Nanobody design against a Streptomyces cupin domain-containing protein

The target is a cupin domain-containing protein from Streptomyces: MTASADGPAARARRAAGPVRKFGRPLAEGVTLNDLVLPRAIGKDMPFTLNTAVVEAGAELPLHSHPQHEIWVVSTGRGVLVRGEETFPIGEGDVVLFESGIEHHLTNTGADELRLVSVYWGDTC

The starting nanobody, numbered sequentially along its chain: QVQLVESGGGLVQAGGSLRLSCAASGYNPDTETIGWFRQAPGKEREGVAAMIAKKGKTLYADSVKGRFTISRDKGKNTVYLQMDSLKPEDTATYYCAAYHPFDPGDDQIHWGQGTQVTVSS

This is the structural model for those sequences.
């Protein structure tokens, strides 16, 4: 018998519910939700975790940043411009942005496009 | 560096009005979004109104749309929140905040210290 399957700590974590989010607008029809991590793992994480919501027909404008970034598309679909590449993305896709690469996303679907983003590093 | 100082809070009766001010030294409207957030006791801090970087497009939470107006005084770096038709549910500490729209994480947000608004029934 191991404590990892159903120990008190595991039950306590499940009972605490989902990680809280703090939403802020990035652009018209685009919201970034900063995830508020528990103190035990918060400030010392080597990455930042966010979700983003892009309303139908909205755009995440062309931008870049010094962090590396990964997107995981949770729902919806769109067209991504990454550097010189243009390609569709949809549910389940994983996309990498190396430090400084410009990117622009358009929600081409009829519903919200939702993604999880992970940022790390600070290189340009 | 950005420094934000809120003022103008107070006690007001339901149906009344208040205007909050945010003195935003070092704020660059071409690159930073500035907005108002509020937090009632025991609740999460929530966005109320924002003025998006560069174009200054204004956005509002549904709960305040039509009642609150965000604006900015040219050349003085002061951002306002005009609050009309106030309800007891609007009672909260109001915070001014500024951030680059695409910088990740809540630790990249510059917060003021907050000003209390209390709406009595």
């Amino acid at each position: 018998m191991t404590a990892s399957a159903d120990g008190p700590a595991a039950r306590a974590r499940r009972a605490a519910g989902p990680v809280r989010k703090f939403g802020r607008p990035l652009a018209e029809g685009v919201t970034l939700n900063d995830l508020v991590l528990p103190r035990a793992i918060g400030k010392d994480m080597p990455f930042t975790l966010n979700t983003a919501v892009v309303e139908a027909g909205a755009e995440l404008p062309l931008h870049s940043h010094p962090q590396h970034e990964i997107w995981v598309v949770s729902t919806g679909r769109g067209v991504l411009v990454r550097g010189e590449e243009t390609f569709p993305i949809g549910e389940g896709d994983v996309v990498l942005f190396e430090s400084g690469i410009e990117h622009h996303l358009t929600n081409t679907g009829a519903d919200e496009l939702r993604l999880v983003s992970v940022y790390w590093g600070d290189t340009c | 560096q950005v420094q934000l100082v809120e003022s103008g809070g107070g006690l007001v009766q339901a149906g009344g009005s208040l205007r909050l001010s945010c003195a935003a030294s070092g704020y660059n409207p071409d690159t930073e979004t500035i907005g108002w957030f509020r937090q009632a006791p025991g609740k999460e801090r929530e966005g109320v109104a924002a003025m998006i970087a560069k174009k200054g497009k204004t956005l509002y939470a549904d709960s305040v749309k039509g009642r609150f107006t965000i604006s900015r005084d040219k050349g003085k770096n002061t951002v306002y929140l005009q609050m009309d038709s106030l309800k007891p549910e609007d009672t909260a500490t109001y915070y001014c905040a500024a951030y680059h729209p695409f910088d990740p994480g809540d630790d990249q947000i510059h917060w003021g210290q907050g000003t209390q608004v209390t709406v009595s029934s």

All structures and effects on binding described here are computed predictions, not measurements.

The first design, Y99F+D103K in CDR3, is predicted to bind about as well as its parent, the starting nanobody. F99 still lies against target R24 and touches P25, but lacks the hydroxyl that hydrogen-bonded to the P25 backbone. Position 103 bonds to target R24 through its backbone, which lysine can do equally well, and the backbone of binder H100 gains a bond to R24. Neither change is kept.

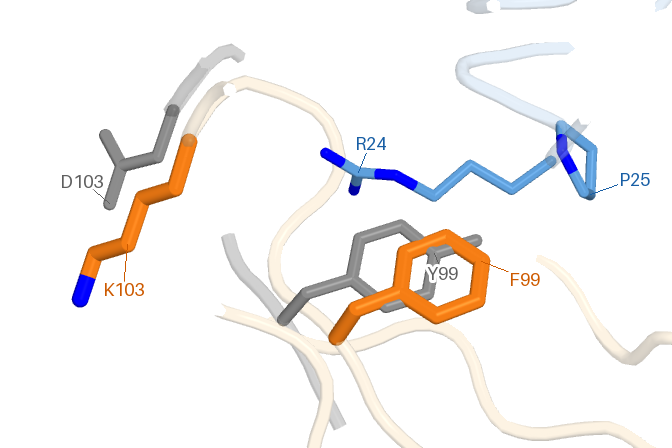
Y99F+D103K beside target R24 and P25, with old side chains in gray, new ones in orange and target residues in blue. In every panel, a dashed line is a polar contact in that particular model; only those that persist from model to model count as bonds in the text.

D106H leaves predicted affinity about the same. The CDR3 aspartate rested against target D34, whereas histidine only grazes T48. The contact of binder R45 with target F22 is lost too, as is the backbone hydrogen bond from binder G105 to target D34, at no evident net cost. The parent stays.

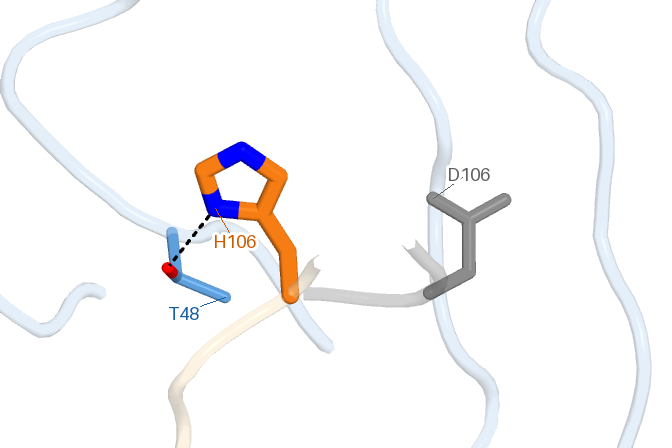
D106H near target T48, with the old binder laid onto the new pose.

K57D+H100S is predicted to bind worse. In the parent, K57 of CDR2 forms a salt bridge with target E28, and H100 of CDR3 brushes target R24. The variant cannot be placed reliably on the target. Repulsion between D57 and the target glutamate is plausible, but the two changes are not separated, and both are dropped.

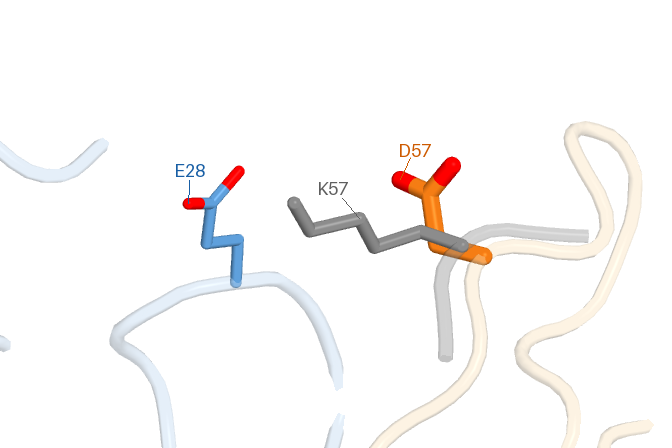
K57D beside target E28.

With F102E+P104N in CDR3, predicted affinity decreases. Binder F102 sat among target L26, L60, P61 and H63, and P104 against target T48, Q67 and Y119. The new contacts are uncertain because no dependable binding position emerges. Burying polar groups in place of nonpolar rings probably costs too much, since they must shed water. The parent is retained.

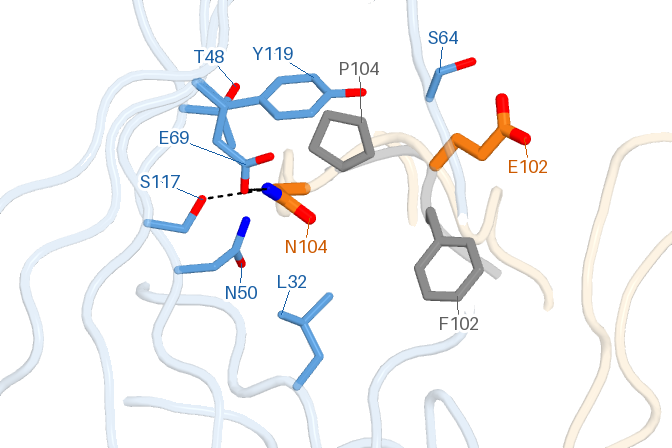
F102E+P104N among target residues including T48, N50, E69 and Y119.

D106F is computed to be roughly neutral. The side chain leaves target D34 and settles against F22 and V36. An aromatic ring suits these hydrophobic neighbors, yet the new contacts bring no net gain, and the change is not kept.

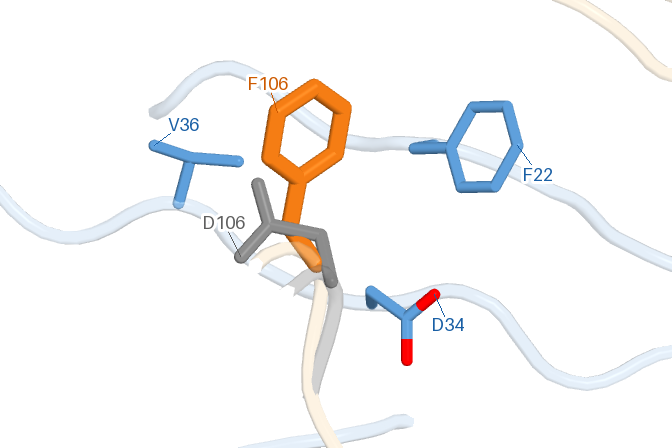
D106F with target F22, D34 and V36.

I52Y+G105Y is computed to be unfavorable. I52 of CDR2 touched target P25, and the backbone of G105 in CDR3 hydrogen-bonded to target D34. With both tyrosines the placement becomes unreliable. Either ring might crowd the interface, or the loop may need the flexibility of glycine. Both changes are discarded.

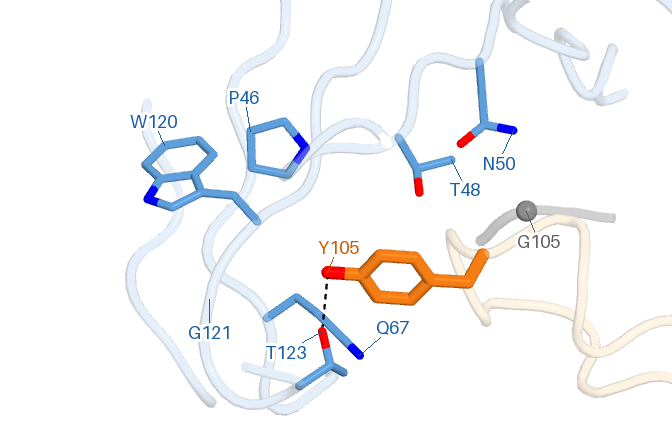
G105Y among target residues including T48, N50, Q67 and W120.

With D103I+D106I, the modelled interface improves. I103 keeps the backbone hydrogen bond to target R24, and position 106 moves from target D34 to F22. Binder K57 loses its close packing with target E28 but keeps the salt bridge. Removing negative charge near an acidic, partly hydrophobic surface may help. However, F106 also reached F22 without benefit, so that contact alone is an insufficient explanation, and neither change can take the credit. This design becomes the parent.

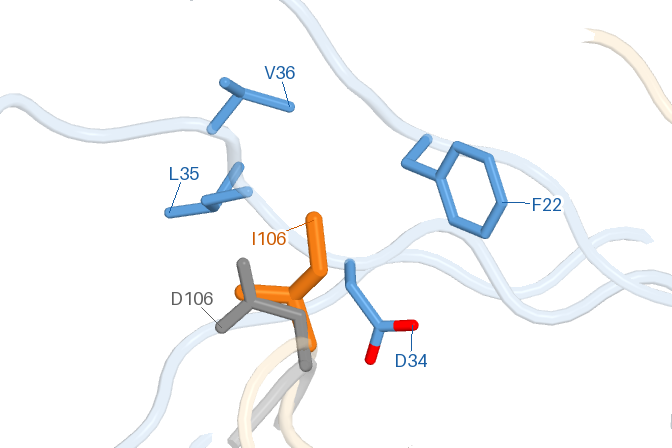
D106I with target F22, D34, L35 and V36.

K57R+Y99H is predicted to bind far worse. Binder K57 paired with target E28, while Y99 lay against target R24 and bonded to the P25 backbone. The variant has no trustworthy placement. Arginine preserves the charge, which casts some suspicion on the shorter, more polar histidine, but either change could be responsible. The parent stays.

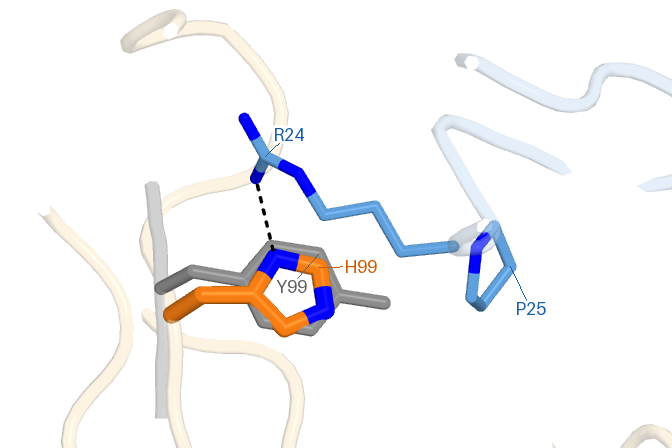
Y99H beside target R24 and P25.

P104I lowers predicted affinity. Proline contacted target T48 and Y119, whereas isoleucine keeps only Y119, and neighboring binder G105 loses its backbone bond to target D34. Renewed packing of binder K57 against target E28 does not compensate. Proline restricts the backbone and probably holds this turn in a fitting shape, so it is retained.

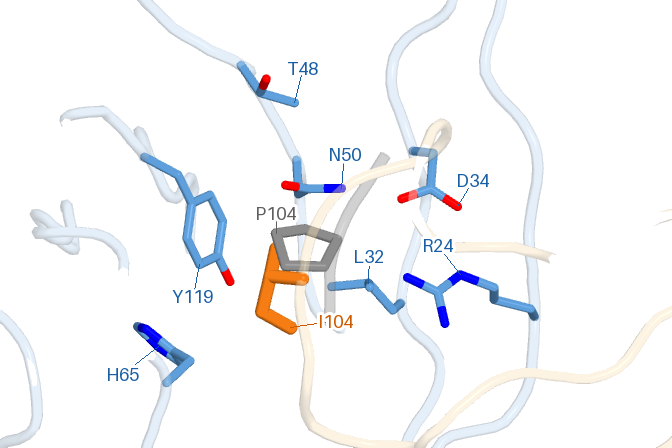
P104I among target residues including D34, T48 and Y119.

P101L, also in CDR3, is predicted to bind better. Proline only skimmed target L26. Leucine sits against it and forms a backbone hydrogen bond to target R24, perhaps because the loop is freed from the proline ring. Elsewhere, binder G47 makes a backbone-to-backbone bond with target G23, binder L59 reaches target L26, and binder E44 rests against target R20. The salt bridge of binder K57 and the hydrogen bond of binder Y99 are lost, suggesting that the nanobody settles a little differently. P101L joins the parent.

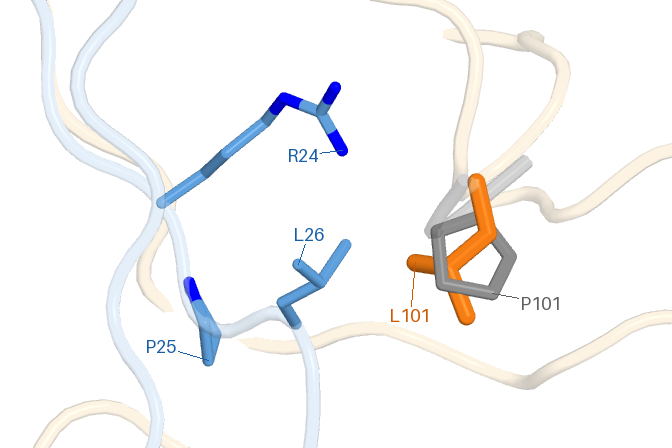
P101L with target R24, P25 and L26.

E32Y+K55D makes little difference to predicted affinity. These positions, in CDR1 and CDR2 respectively, have no consistent contact with the target before or after, which probably explains why such different chemistry is tolerated. Neither change is carried forward.

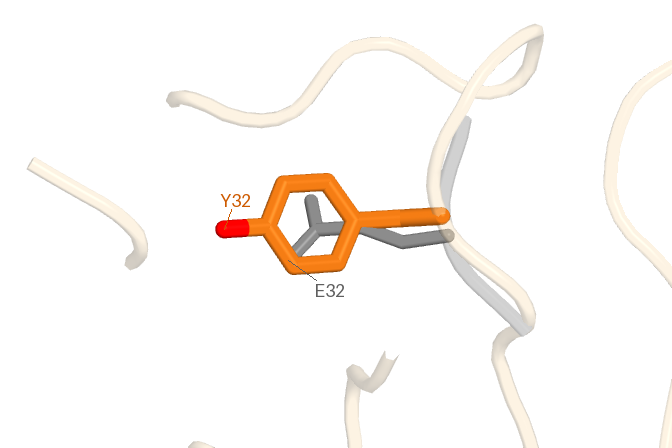
E32Y, with no target residue near enough to draw.

I106V is predicted to bind about as well as the parent. The smaller branched side chain still meets target F22 and also touches V36, while binder E44 loses its salt bridge with target R20. The site appears to accept either size, and isoleucine stays.

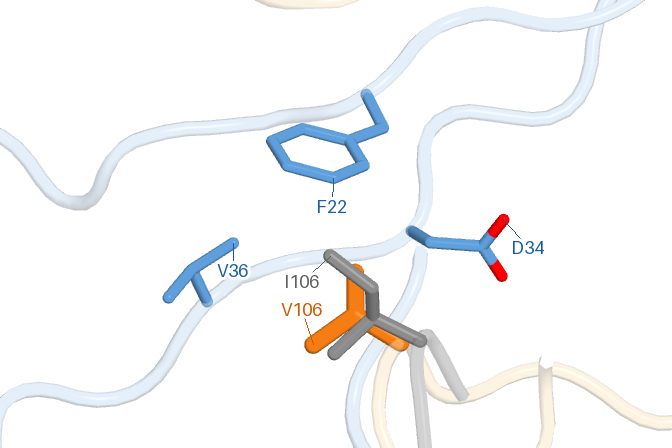
I106V with target F22, D34 and V36.

With F102L, the modelled interface deteriorates sharply. Phenylalanine contacted target L26, P61 and H63, but leucine hardly reaches H63. Binder G47 loses its bond to target G23, and binder L59 its contact with target L26. The earlier interactions of binder K57 and Y99 return, and binder D62 moves away from the like-charged target E55, without rescuing the design. Hydrophobicity alone seems insufficient at 102, and the parent stands.

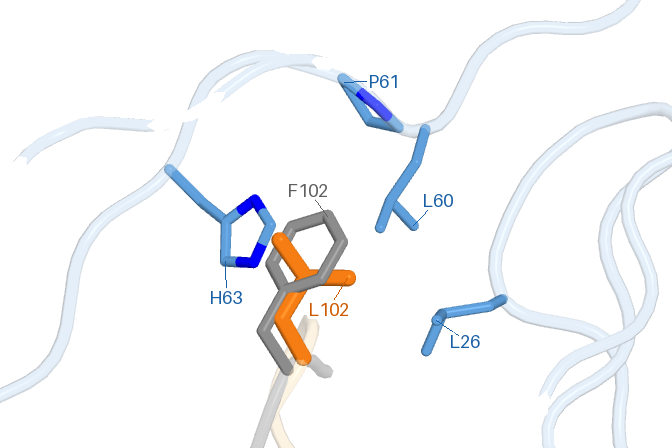
F102L with target L26, L60, P61 and H63.

For F102Q, predicted affinity is far lower. Glutamine lies against target H63 and H65 but gives up L26 and P61. Binder K57 and Y99 again recover their polar interactions, while G47 loses its backbone bond and L59 leaves target P25 and L26. Together with F102L, this suggests that an aromatic ring at 102 helps seat the wider interface. The change is dropped.

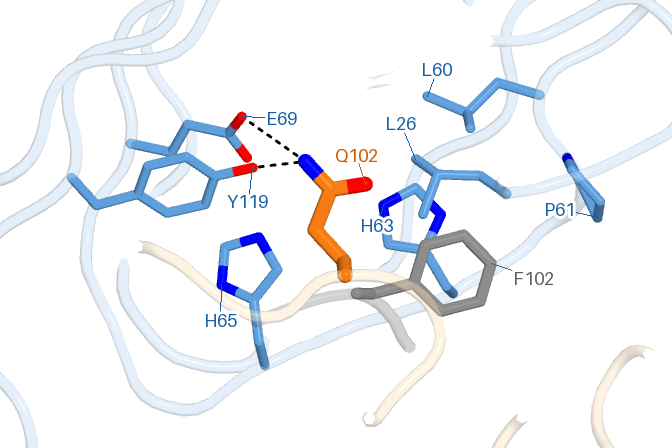
F102Q among target residues including L26, P61, H63 and H65.

L59I+Y99F is computed to be strongly unfavorable. L59 of CDR2 spanned target P25, L26 and A27, whereas isoleucine, which branches nearer the backbone, misses L26. Position 99 stays against target R24. Y99F was tolerated earlier, so L59I is the likelier cause, although that design had a different parent and partner change. Neither is kept.

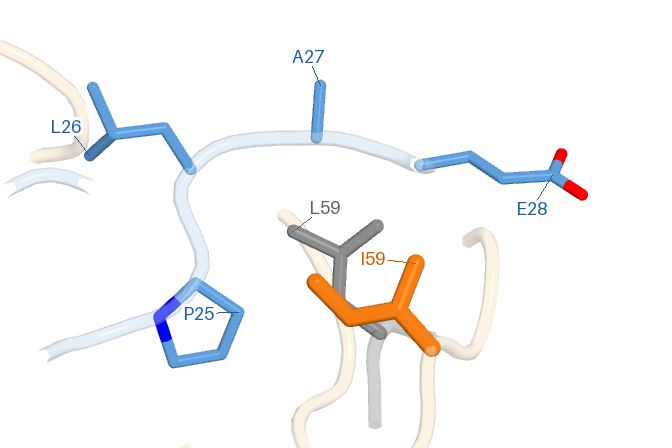
L59I with target P25, L26, A27 and E28.

With F102Y+I109F, predicted affinity increases. Y102 keeps an aromatic ring against target L26 and H63, though it no longer contacts P61. In this parent, I109 of CDR3 has no stable contact, whereas F109 reaches target F22 and R24. A phenyl ring can pack well against both an aromatic neighbor and the flat, charged end of arginine. That makes 109 a plausible source of the gain, but neither change is tested alone. Both enter the parent.

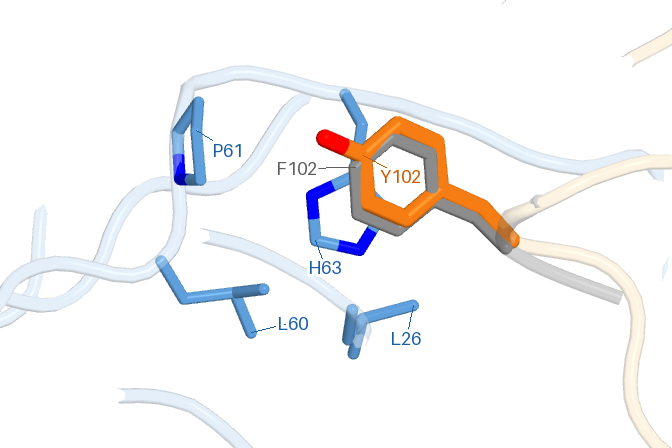
F102Y with target L26, L60, P61 and H63.

I52V leaves the modelled interface about as good as before. In this parent, position 52 makes no lasting contact with the target, and valine makes none either. Binder Y99 picks up contact with target R24 without a clear benefit, so the change is not kept.

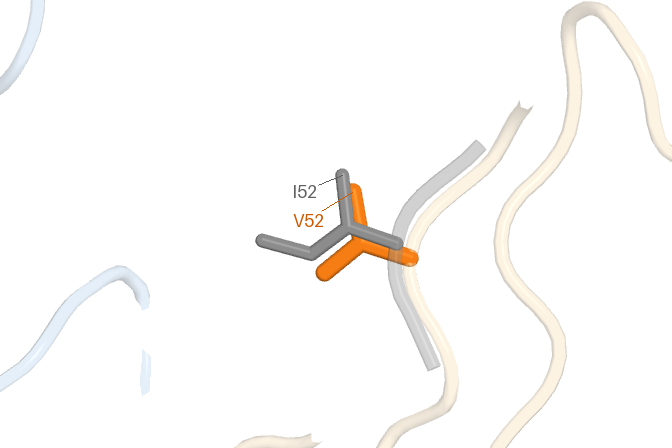
I52V, with no target residue close enough to show.

The best design overall carries P101L+F102Y+D103I+D106I+I109F. It is predicted to bind far better than the starting nanobody, although confidence in its modelled interface is only moderate.

Its sequence is: QVQLVESGGGLVQAGGSLRLSCAASGYNPDTETIGWFRQAPGKEREGVAAMIAKKGKTLYADSVKGRFTISRDKGKNTVYLQMDSLKPEDTATYYCAAYHLYIPGIDQFHWGQGTQVTVSS

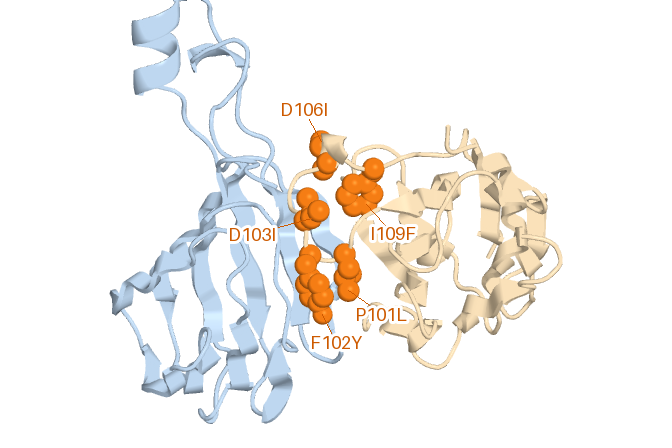
The final complex, with the target in pale blue, the binder in pale orange and side chains that differ from the start as orange spheres.

The predictions favor a binder that covers the target strand from F22 to A27 with nonpolar side chains. Binder F37, I106, F109 and W111, along with R45, gather around target F22, while leucines at binder 59 and 101 meet target L26. The clearest preference is for an aromatic ring at binder 102, against target L26 and H63. Proline is favored at 104, against target T48 and Y119, and isoleucines at 103 and 106 are favored as a pair over aspartates, with valine also accepted at 106.

Much of the polar recognition uses the binder's backbone: G47 bonds to target G23, L101 and I103 to target R24, and G105 to target D34. Binder E44 and K65 add salt bridges to target R20 and E28, though neither position was varied.

The predictions argue against a nonaromatic residue at binder 102 and against isoleucine at 104. They also suggest caution with isoleucine at 59, histidine at 99, an acid at 57 and bulky rings at 52 or 105, although the evidence for each comes only from paired changes.